The binder covers a largely helical surface of the regulatory protein RecX from Gammaproteobacteria. This surface is rich in arginine and includes a short loop, so it offers charged and hydrogen-bonding groups alongside long side chains to pack against. The binder is a nanobody (VHH). Everything said here about structures and binding outcomes comes from computation rather than measurement.

Target sequence: MQRRPTRPLEPAEAKERALRLLARREHGQRELRQKLTARGASTELAEATVAQLAERDYQSDARYAERLAAHRAQQGYGPNWIRAELAQAGVTRDEAARVLDAVEIDRDWTERARELLARKGLAHPADAATRLKAGRTLVQRGFTGEQARAAQRSPEPG

Starting nanobody sequence: EVQLVESGGGLVQPGGSLRLSCAASGYTFSNQAMGWYRQAPGKGREFVAAITSVGLTDYADSVKGRFTISRDNSKNTVYLQMNSLRAEDTAVYYCAAESFSGDDPEYWGQGTQVTVSS

The predicted pose of the binder on its target:
């Protein structure tokens, strides 16, 4: 449980706090600023602190986006989900597009969708109800309708 | 199907050393921060150490200077080197994969017992 400080954070305290947060995991710059202001940093101090750490590459929205997108794709999330999550974290549209392209180059979205169906036991539906469940599962995971339909067809010859 | 499996625990004398390992299967953690936590009998689980995908580390004050966390992404493994062990380090140690957006770990290992006694 966090307590509000009784006095504003000094620049050195804000920097130390931000470094400890970054040492625990990657943060987007919006999240990091919010955590600093919650601890008593002014908006101006939080912005300056995060900018300083980003200049030193201790914080990086690009790295955050790359890691998050790769991880979500590995978990079976599609591009619509990942794009939305990145936007919510404050990642720019251009940066989100770049990381989604990189994920697709590594392994295309239809192949990833087929893999998710296999993991869930939905790759070879025995009836129409199960087939509908497979399609809904893919759309709910953020695959496009086209990707969902393609994933339920046999892989195309090489 | 994701599993984190700890090993390397055991009985050791005060002042001794142990190296814990945590290997992941069904999952690659090269893009994720990893951590170690511990739970002594009758107590809650507490943070011990964490390491990011780019090698930044953090430690609980009680272990700073004595414990070292590291990772080998090629082996999908994270380590905890524990030196100058004390009786109060006795606990079950858990490997954890940290969340990208929350404060609670996303995945936990089964735990490995570390016992420090004379």
């Amino acid at each position: 449980m966090q307590r509000r400080p009784t006095r504003p954070l000094e620049p050195a305290e804000a920097k130390e706090r931000a470094l400890r947060l970054l040492a625990r995991r990657e943060h987007g710059q919006r999240e990091l600023r919010q955590k600093l202001t919650a601890r008593g940093a002014s908006t101006e101090l939080a912005e300056a602190t995060v900018a300083q750490l980003a200049e030193r590459d201790y914080q990086s929205d690009a790295r955050y986006a790359e890691r998050l997108a790769a991880h979500r794709a590995q978990q079976g999330y599609g591009p619509n989900w990942i794009r939305a999550e990145l936007a919510q974290a404050g990642v720019t549209r251009d940066e989100a597009a770049r990381v989604l392209d990189a994920v697709e180059i590594d392994r295309d979205w239809t192949e990833r969708a087929r893999e998710l169906l296999a993991r869930k036991g939905l790759a070879h539906p025995a009836d129409a109800a199960t087939r509908l469940k497979a399609g809904r599962t893919l759309v709910q995971r953020g695959f496009t309708g086209e990707q969902a339909r393609a994933a339920q067809r046999s892989p195309e010859p090489g | 199907e994701v599993q984190l499996v700890e090993s390397g625990g055991g009985l050791v004398q005060p002042g001794g050393s142990l190296r814990l390992s945590c290997a992941a299967s069904g999952y690659t953690f090269s893009n994720q921060a990893m951590g170690w936590y511990r739970q002594a009998p009758g107590k809650g689980r507490e943070f011990v150490a964490a390491i990011t995908s780019v090698g930044l580390t953090d430690y609980a004050d009680s272990v700073k200077g004595r414990f070292t966390i590291s990772r080998d992404n090629s082996k999908n493994t994270v380590y905890l080197q524990m030196n100058s062990l004390r009786a109060e380090d006795t606990a079950v140690y858990y490997c954890a994969a940290e969340s990208f957006s929350g404060d609670d770990p996303e995945y936990w290992g089964q735990g490995t017992q570390v016992t420090v006694s004379s």

Residues are numbered sequentially along each chain, not by an antibody numbering scheme. Edits always refer to the binder, and each variant is made from and compared with the running best, initially the starting design.

The F100L and S101G changes together are predicted to hurt binding greatly. In CDR3, Phe100 packs against the target's Arg67, Leu68 and His71 and hydrogen-bonds through its backbone to the target's Arg25, while Ser101 only grazes the surface. The variant has no reliable docking arrangement. Branched leucine may fit the site poorly, or glycine may loosen the loop.

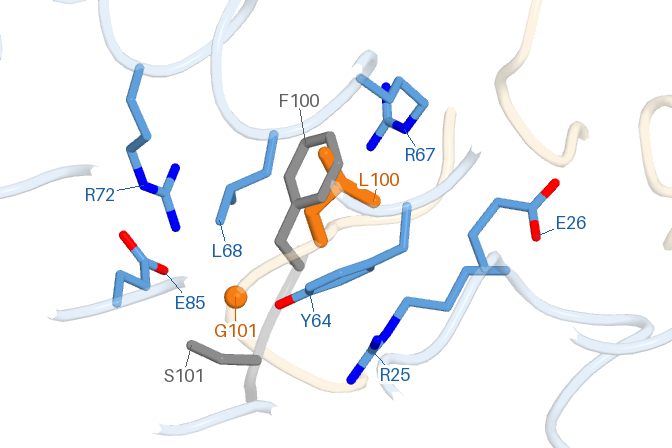
F100L and S101G near the target's Arg25, Arg67 and Leu68, with old side chains gray, new ones orange and target residues blue. These views use one predicted model apiece and draw its polar contacts as dashes; the description keeps to bonds found in a majority of the models.

Predicted affinity with L56W and S99E is severely compromised. Leu56 in CDR2 rests on the target's Leu22, Ala23 and Tyr58, and Ser99 in CDR3 brushes the target's Arg25. No dependable complex emerges after the edits. Tryptophan may be too bulky for this patch, and any attraction between glutamate and arginine fails to rescue the pair.

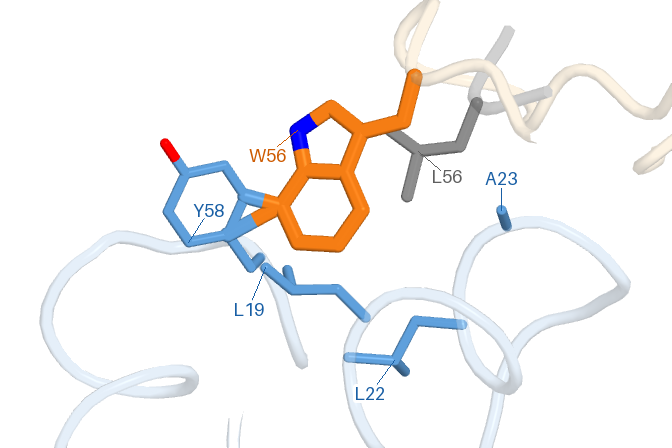
L56W beside the target's Leu22, Ala23 and Tyr58.

Should A33L and S101G be made, recognition of the target is expected to deteriorate. Ala33 in CDR1 lies against the target's Arg25, and the variant's placement is uncertain. Leucine could crowd that arginine, although the glycine at 101 could equally be responsible.

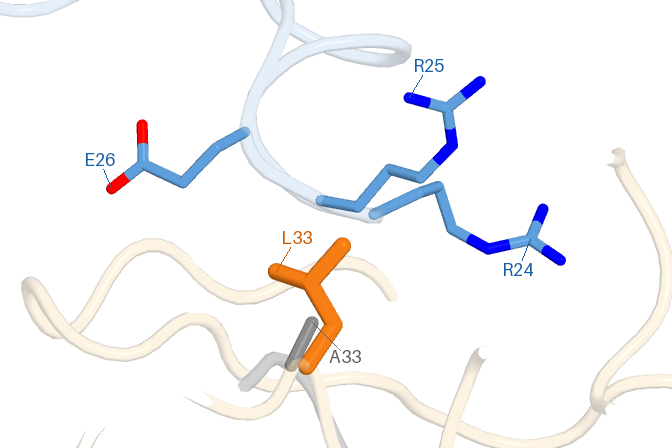
A33L by the target's Arg24, Arg25 and Glu26, with the variant laid onto the earlier design's pose.

The S53Q and F100L changes hurt modelled binding badly. Ser53 in CDR2 hydrogen-bonds to the target's Arg67, which Phe100 also packs against, so both edits disturb partners of the same residue. The variant finds no convincing position. Leucine at 100 again accompanies a loss, but again alongside another edit.

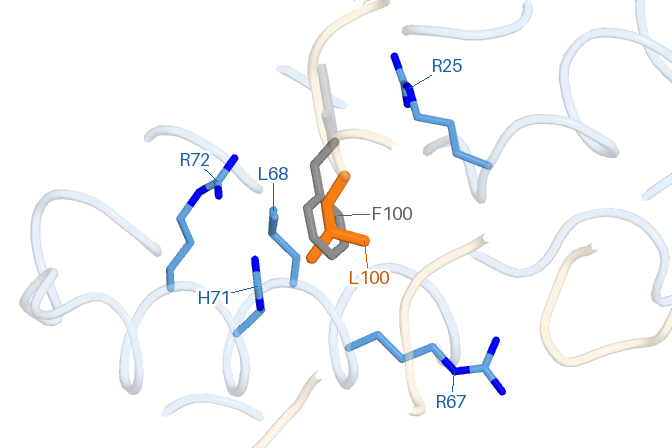
F100L among the target's Arg67, Leu68 and His71.

Computed affinity with L56V and S101T is improved. Val56 keeps the packing on the target's Ala23 and gives up that on Leu22 and Tyr58. Thr101 still makes only glancing contact, now extending to the target's Tyr64 and Glu85, and the backbone of the binder's Thr28 gains a hydrogen bond to the target's Gln74. The β-branched side chains may steady their loops, though neither can be credited alone. Both edits enter the running best.

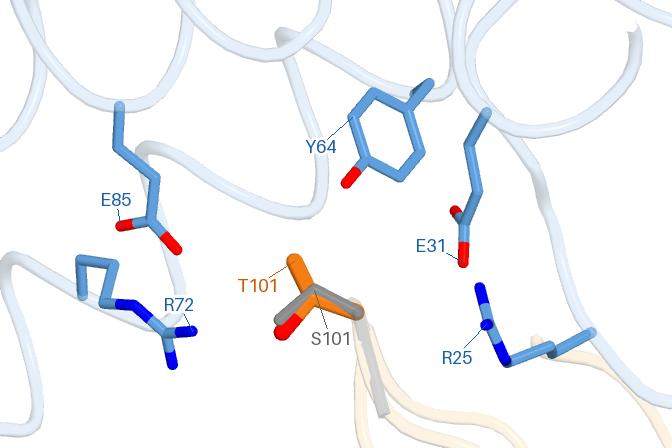
S101T near the target's Arg25, Glu31, Tyr64, Arg72 and Glu85.

With F100W and G102T, recognition is predicted to deteriorate sharply. In the running best, the backbone of Phe100 bonds to the target's Arg25 and Tyr64, and that of Gly102 to the same arginine. The variant cannot be placed with confidence. A larger ring at 100 or a β-branched residue at 102 might distort this stretch of CDR3.

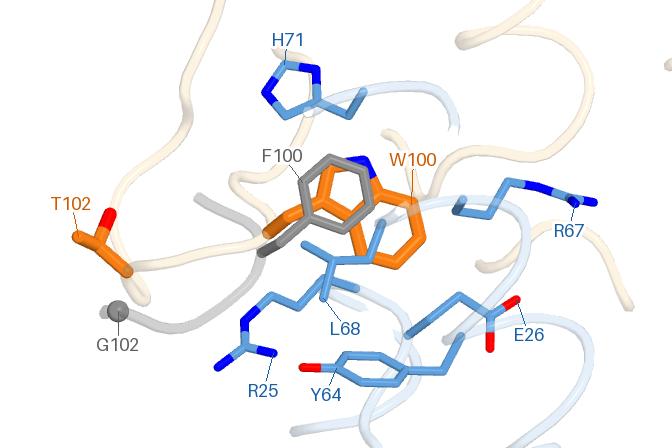
F100W and G102T beside the target's Arg25, Tyr64, Arg67 and His71.

The Y27H and T52D changes are expected to hurt binding substantially. Tyr27 in CDR1 packs on the target's His71 and Gln74, and Thr52 in CDR2 on its Arg25. The edited nanobody has no well-defined pose. Histidine offers a smaller ring, while aspartate puts a charge at a packing position, and either could be costly.

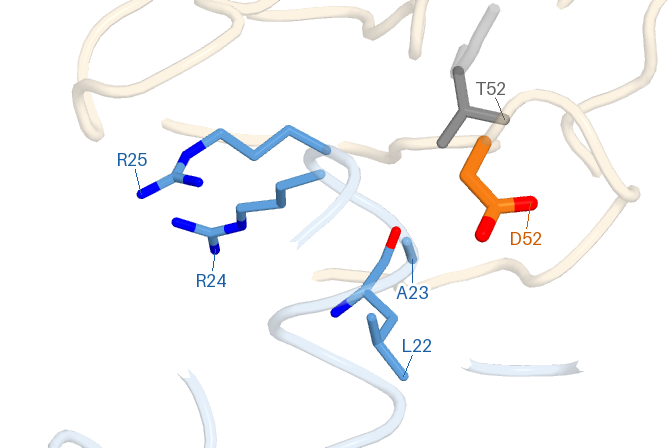
T52D next to the target's Ala23, Arg24 and Arg25.

Modelled affinity with Y27F and D58E is heavily compromised. The first edit removes the Tyr27 hydroxyl. The second lengthens Asp58 in CDR2, which packs on the target's Ala23 and forms a salt bridge with its Arg24. No trustworthy complex results. The extra methylene may misplace the charge, but the contacts do not explain so large a loss from such conservative edits.

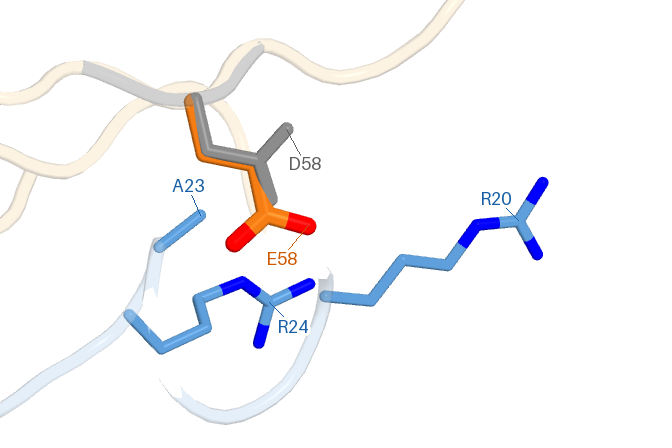
D58E near the target's Arg20, Ala23 and Arg24, with the variant laid onto the earlier design's pose.

Should S53R be made, predicted recognition deteriorates markedly. Ser53 hydrogen-bonds to the target's Arg67, whereas the arginine variant has no settled position. This edit stands alone, so the loss belongs to it. A long, positive side chain probably crowds and repels the target's arginine, and excess length would also fit the earlier S53Q result.

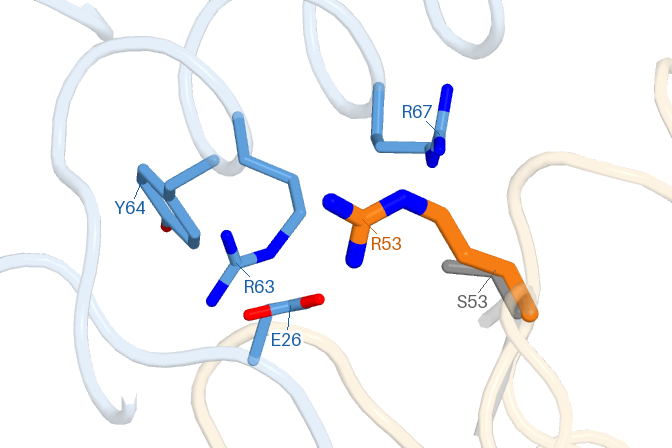
S53R facing the target's Arg63 and Arg67, with the variant laid onto the earlier design's pose.

The Y107F change greatly hurts computed binding. Tyr107 in CDR3 hydrogen-bonds to the target's Gln75, while Phe107 keeps no consistent contact with the target. The bond from the binder's Thr28 to the target's Gln74 also disappears. Since only a hydroxyl is removed, that group appears to secure this edge of the interface.

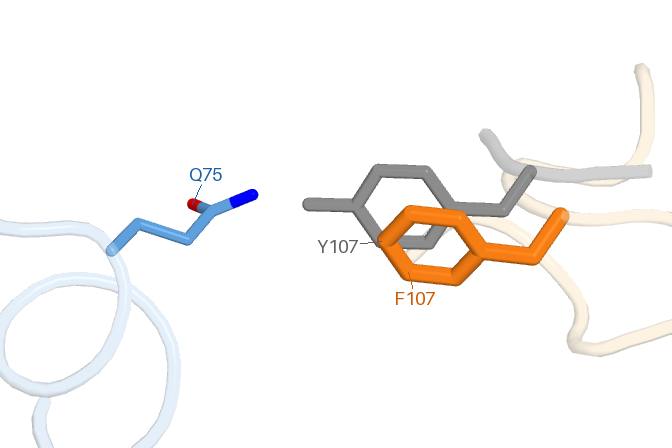
Y107F beside the target's Gln75.

Expected affinity with N31R and T101S is strongly compromised. Asn31 in CDR1 packs on the target's Arg67, and the lightly touching Thr101 reverts to serine. The variant's docking is unresolved. Serine at 101 is compatible with the starting complex, which casts suspicion on another positive charge beside the target's Arg67, without isolating it.

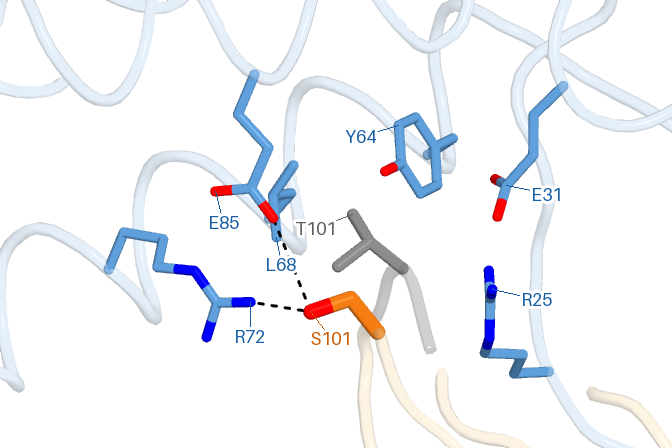
T101S near the target's Arg25, Tyr64, Leu68 and Arg72.

If S53R and S99G are made, modelled recognition deteriorates steeply. Ser53 bonds to the target's Arg67, and the backbone of Ser99 now bonds to its Arg25. No credible pose remains after the edits. S53R is already highly damaging alone, so little can be learned about glycine at 99.

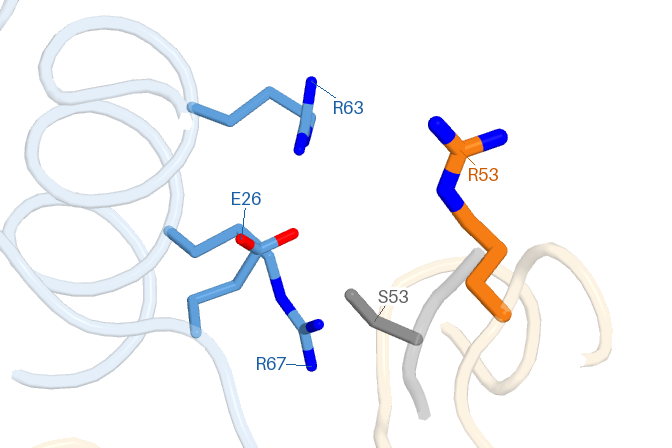
S53R near the target's Glu26, Arg63 and Arg67.

The G102Y change is predicted to hurt binding severely. Gly102 holds the target's Arg25 through a backbone hydrogen bond, and the tyrosine variant lacks a reliable placement. Tyrosine retains the backbone groups, so the contacts do not explain the loss. Its particular shape may be hard to accommodate in this loop.

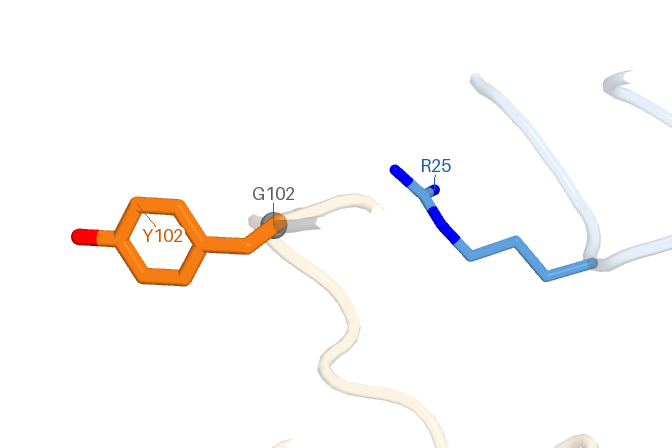
G102Y by the target's Arg25, with the variant laid onto the earlier design's pose.

Computed affinity with A50I and T57S is greatly compromised. In CDR2, Ala50 packs against the target's Arg24, while Thr57 only skims its Ala23. The variant does not dock convincingly. Isoleucine crowding the arginine is the likelier cause, though the pair is not separated.

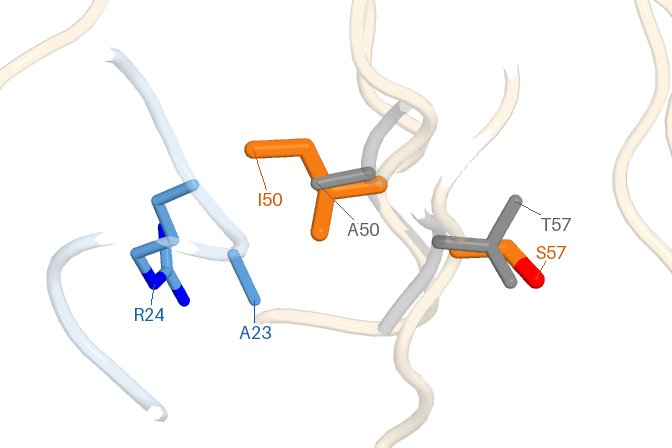
A50I and T57S beside the target's Ala23 and Arg24.

Should T101I and G102V be made, recognition is expected to deteriorate drastically. Thr101 lies near charged groups, including the target's Glu31, Arg72 and Glu85, and the Gly102 backbone bonds to its Arg25. The resulting complex is uncertain. Isoleucine may suit these polar surroundings poorly, or valine, β-branched like the threonine tried earlier at 102, may strain the loop.

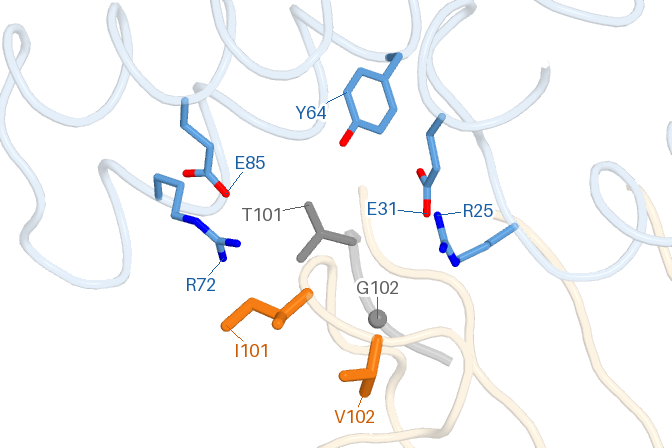
T101I and G102V near the target's Arg25, Glu31 and Arg72, with the variant laid onto the earlier design's pose.

The A33S change helps predicted binding. Ser33 preserves alanine's packing on the target's Arg25 and adds a hydrogen bond to the backbone of its Arg24. The binder's Gln32 and Phe100 gain packing on the target's His71 and Tyr64, respectively, although the binder's Asp103 comes near the like-charged target Glu31. A hydroxyl seems to add a polar contact without the bulk of leucine. The edit is carried into the running best.

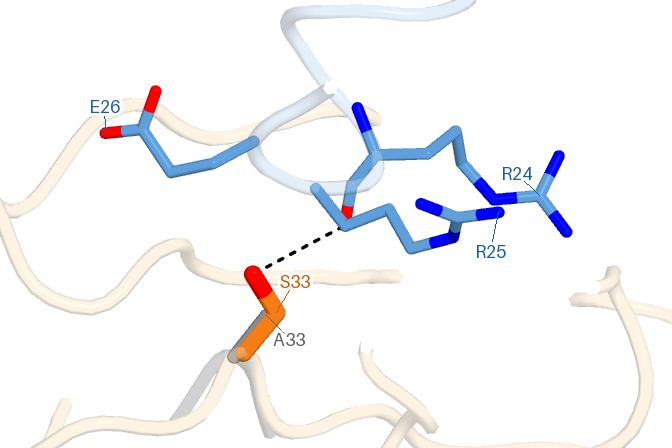
A33S beside the target's Arg24, Arg25 and Glu26.

Modelled affinity with F100M and G102H is improved. Met100 keeps the backbone bonds to the target's Arg25 and Tyr64 and the packing on Arg67, Leu68 and His71, but loses the packing on Tyr64. His102 retains the backbone bond to the target's Arg25, and the binder's Thr101 now packs on the target's Leu68. Flexible, unbranched methionine may let the loop settle more closely, though neither edit is isolated. Position 102 evidently need not be glycine, but the contacts do not show why histidine is accepted where tyrosine is not. Both edits are kept.

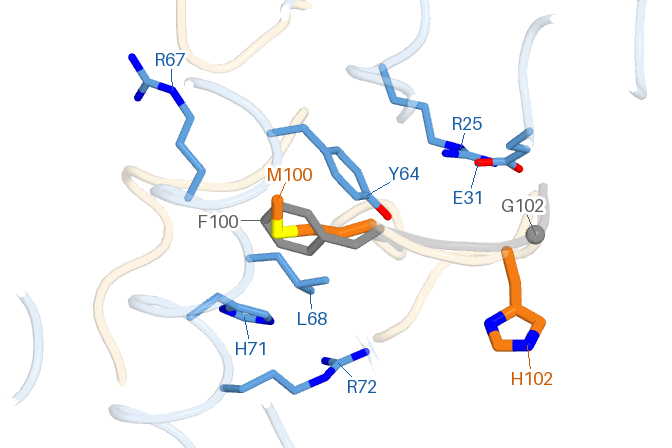
F100M and G102H among the target's Arg25, Tyr64, Arg67, Leu68 and His71.

This variant is the best overall. It carries A33S, L56V, F100M, S101T and G102H, has a confidently modelled interface, and is predicted to bind far better than the starting design.

Final nanobody sequence: EVQLVESGGGLVQPGGSLRLSCAASGYTFSNQSMGWYRQAPGKGREFVAAITSVGVTDYADSVKGRFTISRDNSKNTVYLQMNSLRAEDTAVYYCAAESMTHDDPEYWGQGTQVTVSS

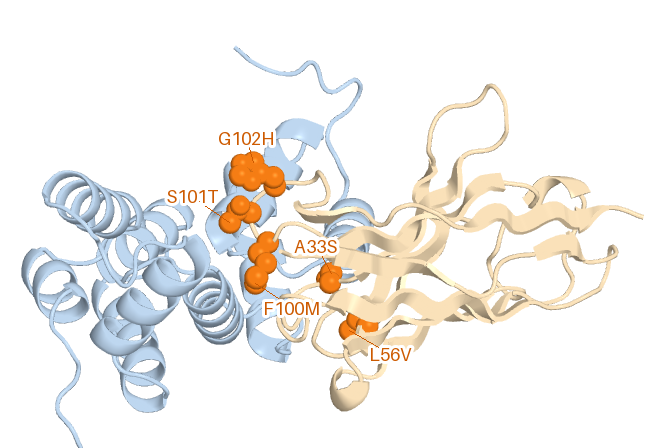
The whole final complex, with the target pale blue, the binder pale orange and side chains that differ from the start as orange spheres.

The predictions favor a binder that grips the target's Ala23–Arg25 stretch and the helix running from Arg63 to Gln75. On the first, they favor small side chains at binder positions 33 and 50, with a hydroxyl at 33, and packing from Phe47, Thr52, Val56 and Asp58. CDR3 bridges the two regions with backbone hydrogen bonds from positions 100 and 102, hydrophobic packing at 100 and threonine at 101, the preferred combination having Met100 and His102. Acidic binder residues complement the basic surface: Asp103 pairs with the target's Arg25 and Lys35, and Glu106 with its Arg72. Along the helix, the predictions favor a short polar side chain at binder position 53 for the target's Arg67, the Tyr107 hydroxyl for its Gln75, and CDR1 contacts with its His71 and Gln74.

The clearest things to avoid are arginine at binder position 53, tyrosine at 102 and loss of the hydroxyl at 107. On the weaker evidence of paired edits, the predictions also disfavor added bulk at 33, 50 and 56, arginine at 31, leucine or tryptophan at 100, glycine at 101 and β-branched residues at 102.